Interviewer: The target is a tail fiber assembly protein from Yersiniaceae.

Target sequence: MYQRALAGDYGVVSVCPDDGNYYEWDCSGWVLARTHAELEQEADEYKKANLLTLAAEAIAPLQDAVDLAIATDSEKELITAWKKYRVLLMKIDIAQSPDIIWPVVPE

Starting nanobody, numbered sequentially along the chain: QVQLQESGGGLVQAGGSLRLSCAVSGITEIILFWYWYRQAPGKQRELVAIINYFRTVLYADSAKGRFTISRDNTKNTVYLQMDNLKPEDTAVYYCNAFGARGDYWGQGTQVTVSS

In silico complex, binder last:
Amino acid sequence: MYQRALAGDYGVVSVCPDDGNYYEWDCSGWVLARTHAELEQEADEYKKANLLTLAAEAIAPLQDAVDLAIATDSEKELITAWKKYRVLLMKIDIAQSPDIIWPVVPE
Amino acid sequence: QVQLQESGGGLVQAGGSLRLSCAVSGITEIILFWYWYRQAPGKQRELVAIINYFRTVLYADSAKGRFTISRDNTKNTVYLQMDNLKPEDTAVYYCNAFGARGDYWGQGTQVTVSS
């Protein structure tokens, strides 16, 4: 430790590891801040949450039409498709990130 | 046929800025998510940023505070504003669009940050 600095090895320890992870400098070395895998899982959690919200927003007006007995046959089919989609989303195991198979979004 | 095209890459000095664009053509569906990824030679491809249809965003730690993702839904275009660039930002940057019918990838644009 001291020998590197004394031997004119000044600043050599500033090289950040090049392994795809995120590091921060803490005055003595590079410290692992977040792994690549942790970020990928966060990205998939973000995607799952957003698709669940999309499903809820698609279902709400269709459910209103059904509740008011004014839904067309097409709207009844679409709400069923969105509800099935939402169930599939809820069953997704985020621990399988990034190898998640995402269900097809209803049309 | 759906095609994604990145643009705006190039050579820039450290501390500089670039704005990447990615436009899609041939699409008939709404794009739910836009992603930016990057890959340096010999390294694993990494997420940079995500933006959903309502413009809620997620950034990688390496991008927070320096990069800004945005989208123009009328032009089917996503942008990445990259400020305070560092040599470690050197990579091929890829856009990725997720829609109801598919997951579409661009061919990438090179960004090189010199010291």

Designer: All structures and outcomes here are computed predictions, with no experiment to confirm them.

Interviewer: What does F54->K do in the nanobody's CDR2 loop?

Designer: It is predicted to stabilize the complex greatly. F54 only grazes the target's E57, whereas lysine forms a salt bridge with it, so a positive charge seems to suit this acidic spot. The binder's Y53 also settles against the target's L54, while some framework contacts with the target's D18, Y22 and H36 disappear. This mutant becomes the current lead.

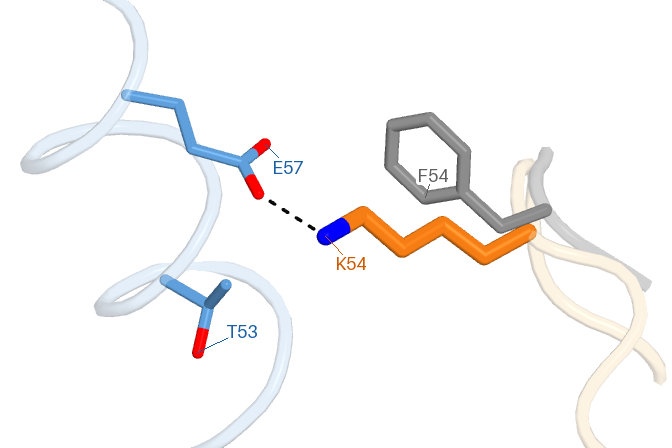
F54->K near the target's T53 and E57, with the old side chain gray, the new one orange and target residues blue. Only one of the repeated predictions is pictured each time, with dashes for its possible hydrogen bonds; the discussion ignores those that don't recur across predictions.

Interviewer: How about L32->Y and Y35->D in CDR1, together with T56->V in CDR2?

Designer: That mutant ranks far lower. In the lead, L32 rests against the target's L54 and V105, Y35 brushes its K47, and T56 hydrogen-bonds to its Y46. The mutant cannot be placed reliably on the target, and no single replacement can be blamed.

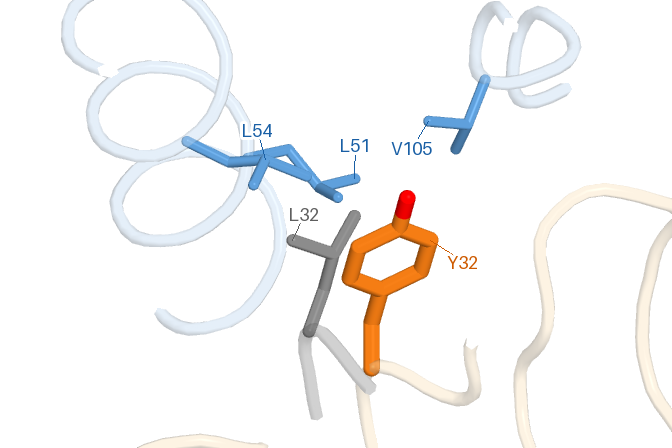
L32->Y beside the target's L51, L54 and V105.

Interviewer: And T56->N alone?

Designer: The ranking is essentially unchanged. Asparagine keeps the backbone hydrogen bond to the target's Y46 but gives up threonine's additional bond to that residue. The extra bond therefore looks dispensable, at least with another small polar side chain here. The lead keeps T56.

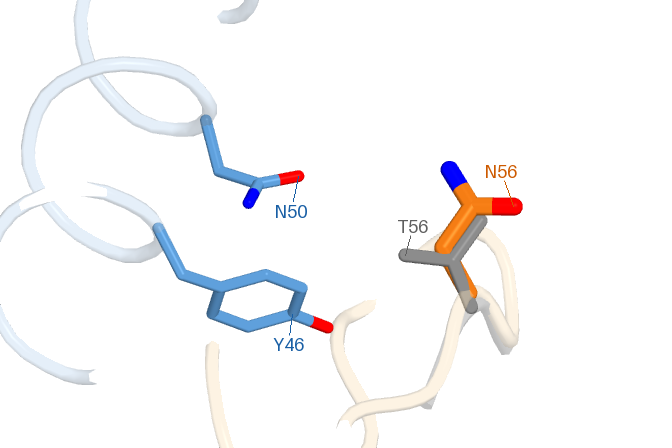
T56->N with the target's Y46 and N50.

Interviewer: What happens when L32->M is combined with Y53->R and Y59->D in CDR2?

Designer: Together they are predicted to destabilize the complex severely. The lead's L32 and Y53 both lean on the target's L54, and Y59 makes a backbone hydrogen bond to the target's R34. Disturbing the cover over that leucine could be costly, but the mutant's placement is too uncertain to check, and the replacements cannot be separated.

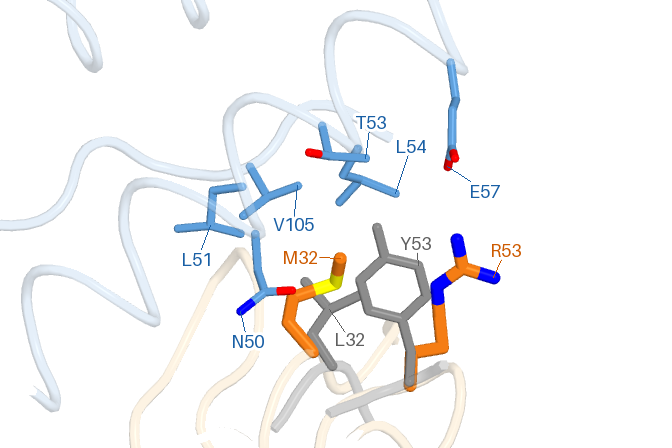
L32->M and Y53->R, overlaid on the lead's pose, near the target's N50, L51, T53, L54, E57 and V105.

Interviewer: F33->Y adds a hydroxyl in CDR1. How does it fare?

Designer: It ranks far below the current lead. F33 nestles among Y46, K47, N50 and L51 on a target helix, and with tyrosine no dependable binding arrangement emerges. My inference is that this site fits phenylalanine closely and offers a hydroxyl neither room nor a good partner.

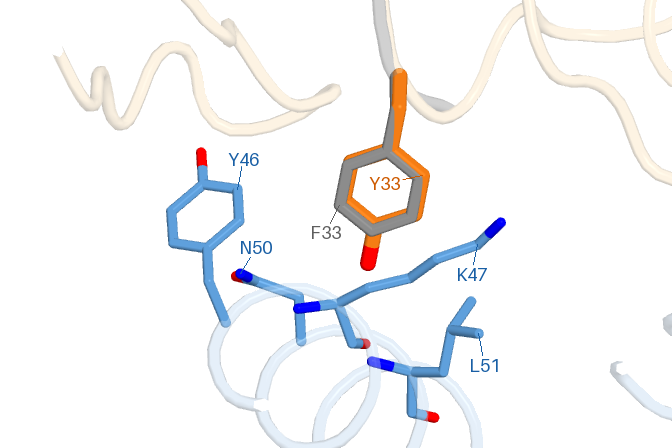
F33->Y, overlaid on the lead's pose, among the target's Y46, K47, N50 and L51.

Interviewer: What about N52->D in CDR2?

Designer: A large destabilization is predicted. N52 lies against the target's Y46, bonds to it through the backbone, and also hydrogen-bonds to the target's N50. The mutant has no trustworthy pose. Aspartate has nearly the same shape, but its side chain is charged and cannot donate a hydrogen bond, and either difference could explain the loss.

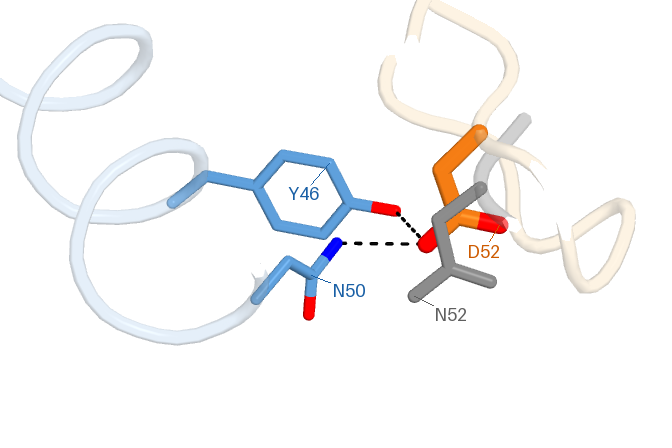
N52->D next to the target's Y46 and N50.

Interviewer: Back at the binder's position 33, what does F33->Q give?

Designer: This mutant also ranks much lower, and its position on the target is unresolved. Glutamine is flexible and polar, probably a poor substitute for a flat, nonpolar ring against the target's Y46, L51 and the carbon chain of K47. As with tyrosine, the site appears to prefer phenylalanine's shape and lack of polarity.

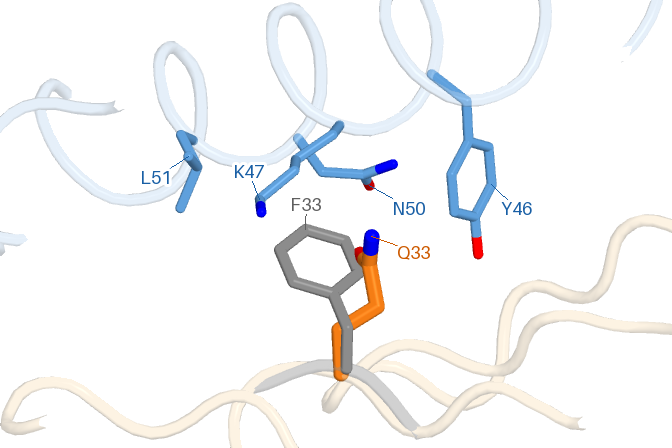
F33->Q, overlaid on the lead's pose, with the target's Y46, K47, N50 and L51.

Interviewer: And E29->S in CDR1?

Designer: It ranks about level with the lead. Neither glutamate nor serine touches the target consistently, which probably explains the indifference. A hydrogen bond appears elsewhere, between the binder's framework Q44 and the target's H36, without a clear benefit. The current lead stays.

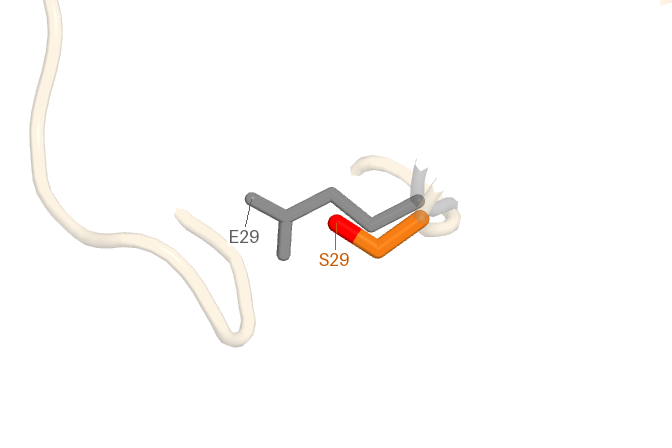
E29->S, with no target residue close enough to be drawn.

Interviewer: Y35->F removes a hydroxyl from CDR1. What follows?

Designer: That replacement is predicted to destabilize the complex. Tyrosine just reaches the target's K47, while phenylalanine has no persistent contact. Elsewhere, the binder's Y53 gains a hydrogen bond to the target's E57, and the binder's D61 meets the target's Y22. The hydroxyl seems useful, though these contacts don't really explain the drop.

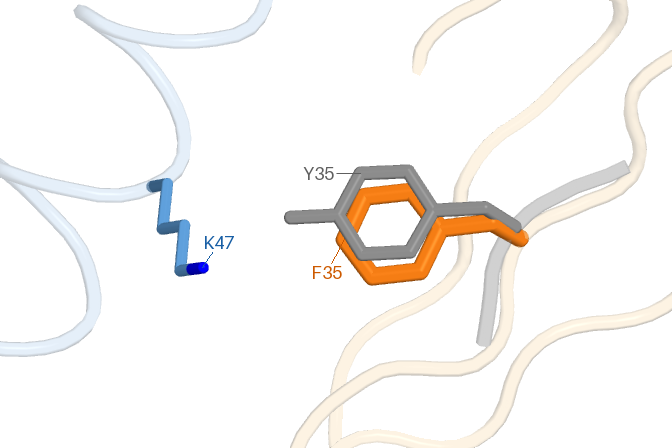
Y35->F near the target's K47.

Interviewer: Take F33->W with V57->Y in CDR2 and A100->K in CDR3.

Designer: The combination ranks far lower. All are enlargements: at F33's site on the target helix, at V57 on the fringe of the target's Y46, and at A100 against the target's V105 and E107. Crowding is plausible, but without a reliable pose I cannot say where, or whether lysine reaches E107.

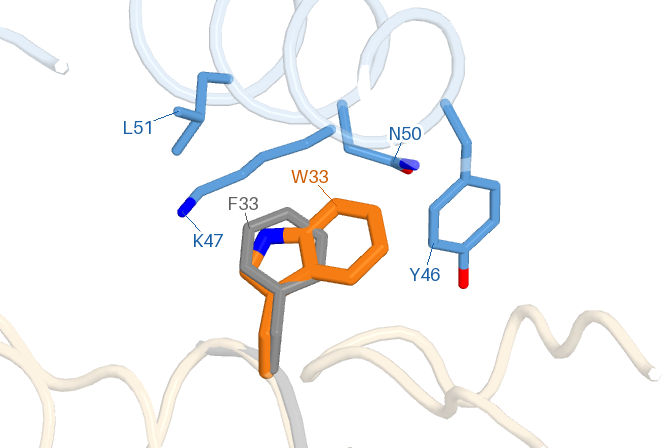
F33->W, overlaid on the lead's pose, beside the target's Y46, K47, N50 and L51.

Interviewer: What of F33->I and Y53->N, plus R101->K in CDR3?

Designer: The predicted complex is strongly destabilized. Isoleucine retains the target's K47 but misses the Y46, N50 and L51 that phenylalanine reaches. Asparagine drops Y53's contact with the target's L54, and lysine fails to keep R101's salt bridge to the target's E107 despite having the same charge. The binder's T56 also loses a hydrogen bond to the target's Y46, although its F98 picks up the target's L51. Each replacement sheds contacts, so their shares of the loss are unknown.

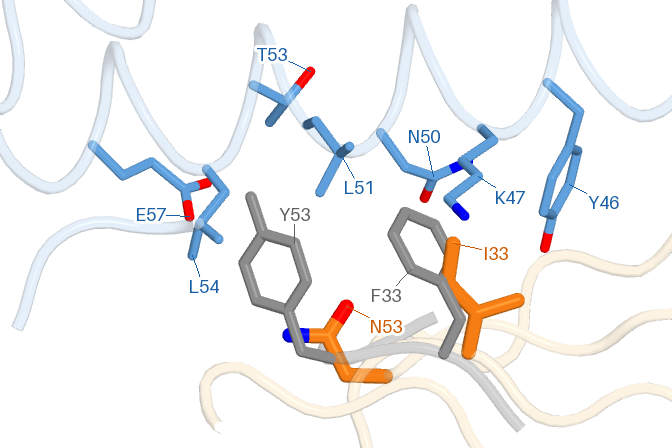
F33->I and Y53->N with the target's Y46, K47, N50, L51, T53, L54 and E57.

Interviewer: How does F98->L do in CDR3?

Designer: It ranks far lower. The F98 ring touches both K47 on the target's helix and V105 on a target loop, and the leucine mutant finds no convincing placement. Leucine is still hydrophobic, but it may be too small to span that gap.

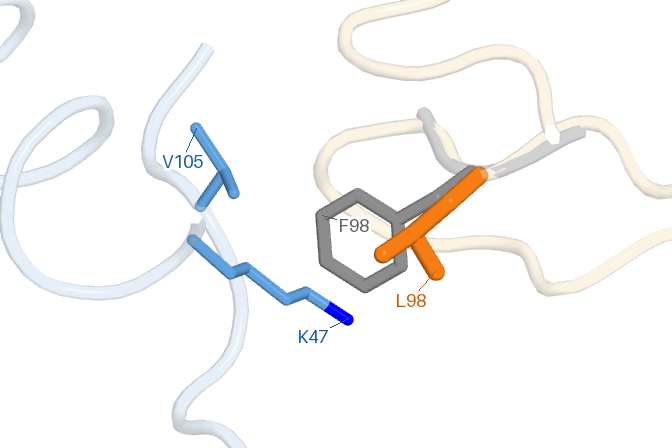
F98->L, overlaid on the lead's pose, near the target's K47 and V105.

Interviewer: And F98->I?

Designer: Isoleucine, too, is predicted to destabilize the complex sharply, again leaving the pose uncertain. It branches differently from leucine but likewise lacks the ring's reach and flat face. Hydrophobicity alone apparently isn't enough between the target's K47 and V105.

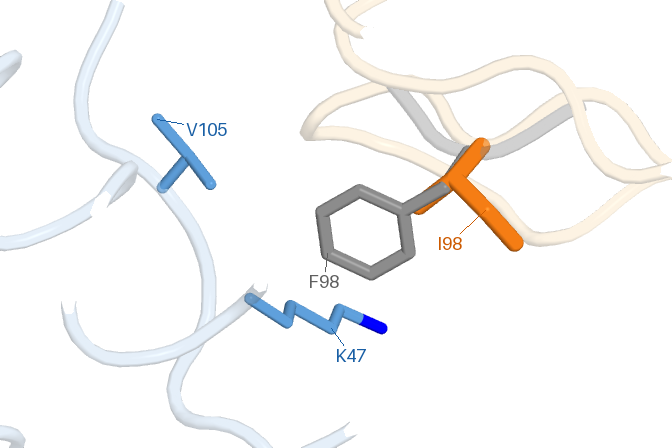
F98->I, overlaid on the lead's pose, with the target's K47 and V105.

Interviewer: What does I50->Q do in CDR2?

Designer: The mutant falls far lower in the ranking. The binder's I50 sits against the target's A43 and Y46, a methyl group and an aromatic ring. No credible pose remains with glutamine, whose longer, polar side chain probably matches that compact nonpolar patch badly.

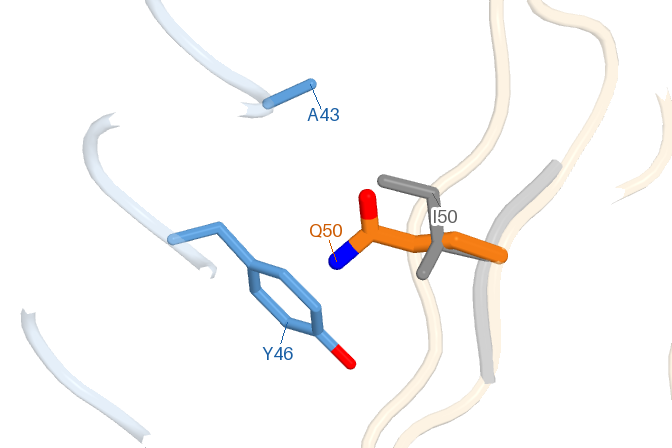
I50->Q, overlaid on the lead's pose, beside the target's A43 and Y46.

Interviewer: Further along that loop, how about L58->H?

Designer: It ranks lower than the lead. Histidine touches the target's E42 and Y46, just as leucine does, but the binder's N52 loses its backbone hydrogen bond to Y46. New contacts from the binder's Y53 to the target's E57, and from its D61 to the target's Y22, don't compensate. The more polar, rigid ring may seat the loop less well around Y46.

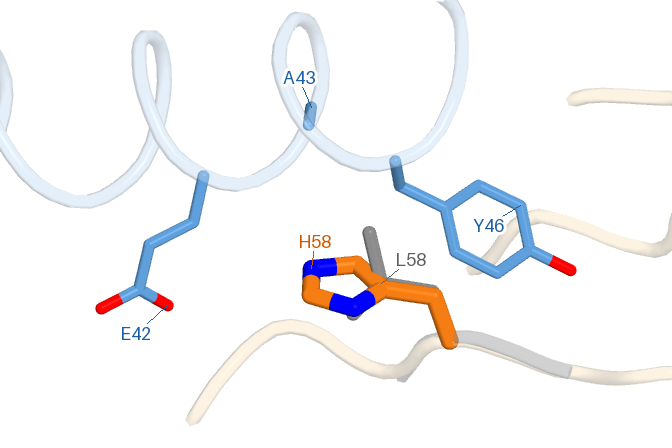
L58->H with the target's E42, A43 and Y46.

Interviewer: I50->L swaps one isomer for another. What is the outcome?

Designer: It is predicted to destabilize the complex greatly. Leucine still contacts the target's A43 and Y46, and the binder's F98 gains the target's L51. However, the binder's N52 and T56 each lose a hydrogen bond to Y46. Taken with the glutamine result, this suggests that isoleucine's particular branching helps position CDR2 for those bonds.

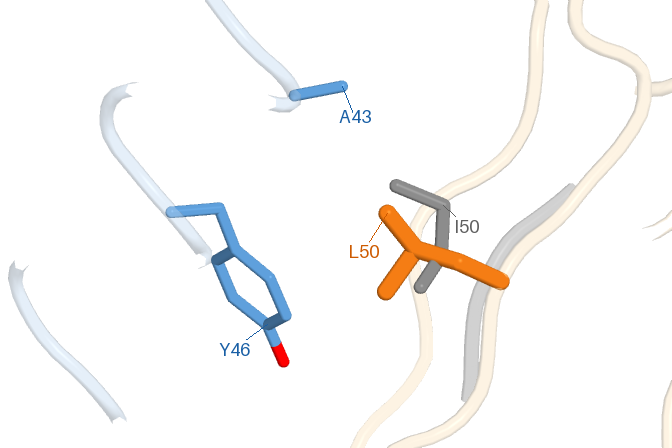
I50->L beside the target's A43 and Y46.

Interviewer: What about F98->W?

Designer: Tryptophan is predicted to stabilize the complex. It keeps phenylalanine's contacts with the target's K47 and V105 and extends to the target's L51 and W102. A broad aromatic surface seems to fill the space between helix and loop, which also fits the losses with leucine and isoleucine. This mutant, carrying K54 and W98, is now the current lead.

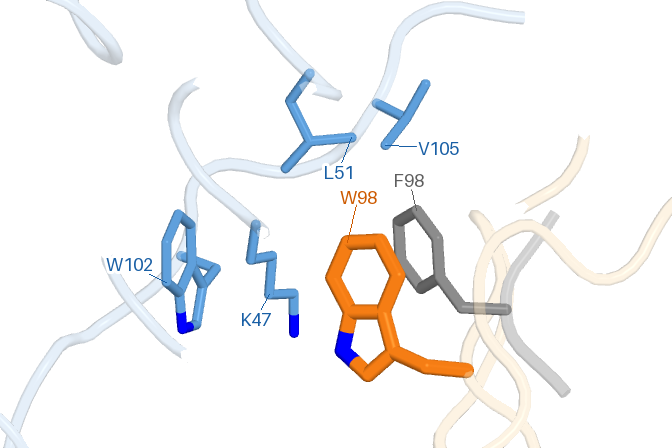
F98->W among the target's K47, L51, W102 and V105.

Interviewer: On that lead, what do E29->S and I30->R in CDR1 do together with V57->P in CDR2?

Designer: The mutant ranks higher and takes over as the current lead. S29, like glutamate, makes no lasting target contact. R30 skims the target's L54, where isoleucine had no regular partner, and P57 brushes the target's Y46 as valine did. The binder's L58 also gains contact with the target's A43. Proline may stiffen CDR2, but these modest shifts don't clearly explain the gain. E29->S was neutral on the earlier lead, which hints at the other replacements without isolating either.

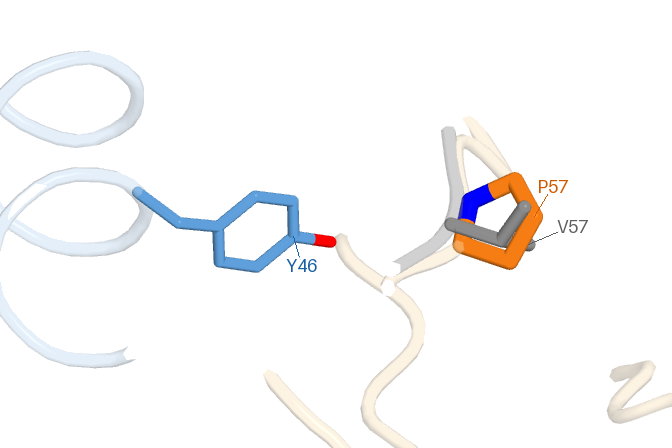
V57->P near the target's Y46.

Interviewer: Which design is best overall?

Designer: That last mutant, which carries E29->S, I30->R, F54->K, V57->P and F98->W. It ranks far higher than the starting nanobody, and its interface is predicted with confidence.

Final sequence: QVQLQESGGGLVQAGGSLRLSCAVSGITSRILFWYWYRQAPGKQRELVAIINYKRTPLYADSAKGRFTISRDNTKNTVYLQMDNLKPEDTAVYYCNAWGARGDYWGQGTQVTVSS

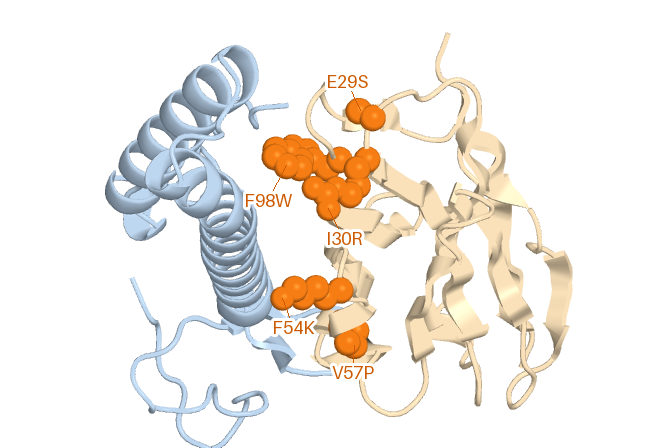
The final complex, with the target pale blue, the binder pale orange and side chains that differ from the start as orange spheres.

Interviewer: So what does this target want from a binder?

Designer: The predictions favor closely fitted nonpolar side chains along the target helix from E42 to E57. On the binder, that means phenylalanine at 33 among the target's Y46, K47, N50 and L51, isoleucine at 50 against its A43 and Y46, and leucine at 58 nearby. Binder position 98 does best with a large aromatic, tryptophan, linking that helix to the target's W102 and V105.

Among polar residues, they favor a positive charge at binder position 54 facing the target's E57, a neutral asparagine at 52 bonding to the target's Y46 and N50, and tyrosine at 35. The binder's L32 and Y53 cover the target's L54, while A100 and R101 meet the target's E107. Keeping these is sensible, although they were only replaced in combinations. Binder position 29 tolerates serine, and 56 tolerates asparagine.

The predictions argue against added polarity at binder positions 33, 50 and 58, a negative charge at 52, and smaller aliphatic side chains at 98. Similar-looking residues are no safe bet either: one added hydroxyl at 33 or a shifted branch at 50 is enough to weaken the predicted complex greatly.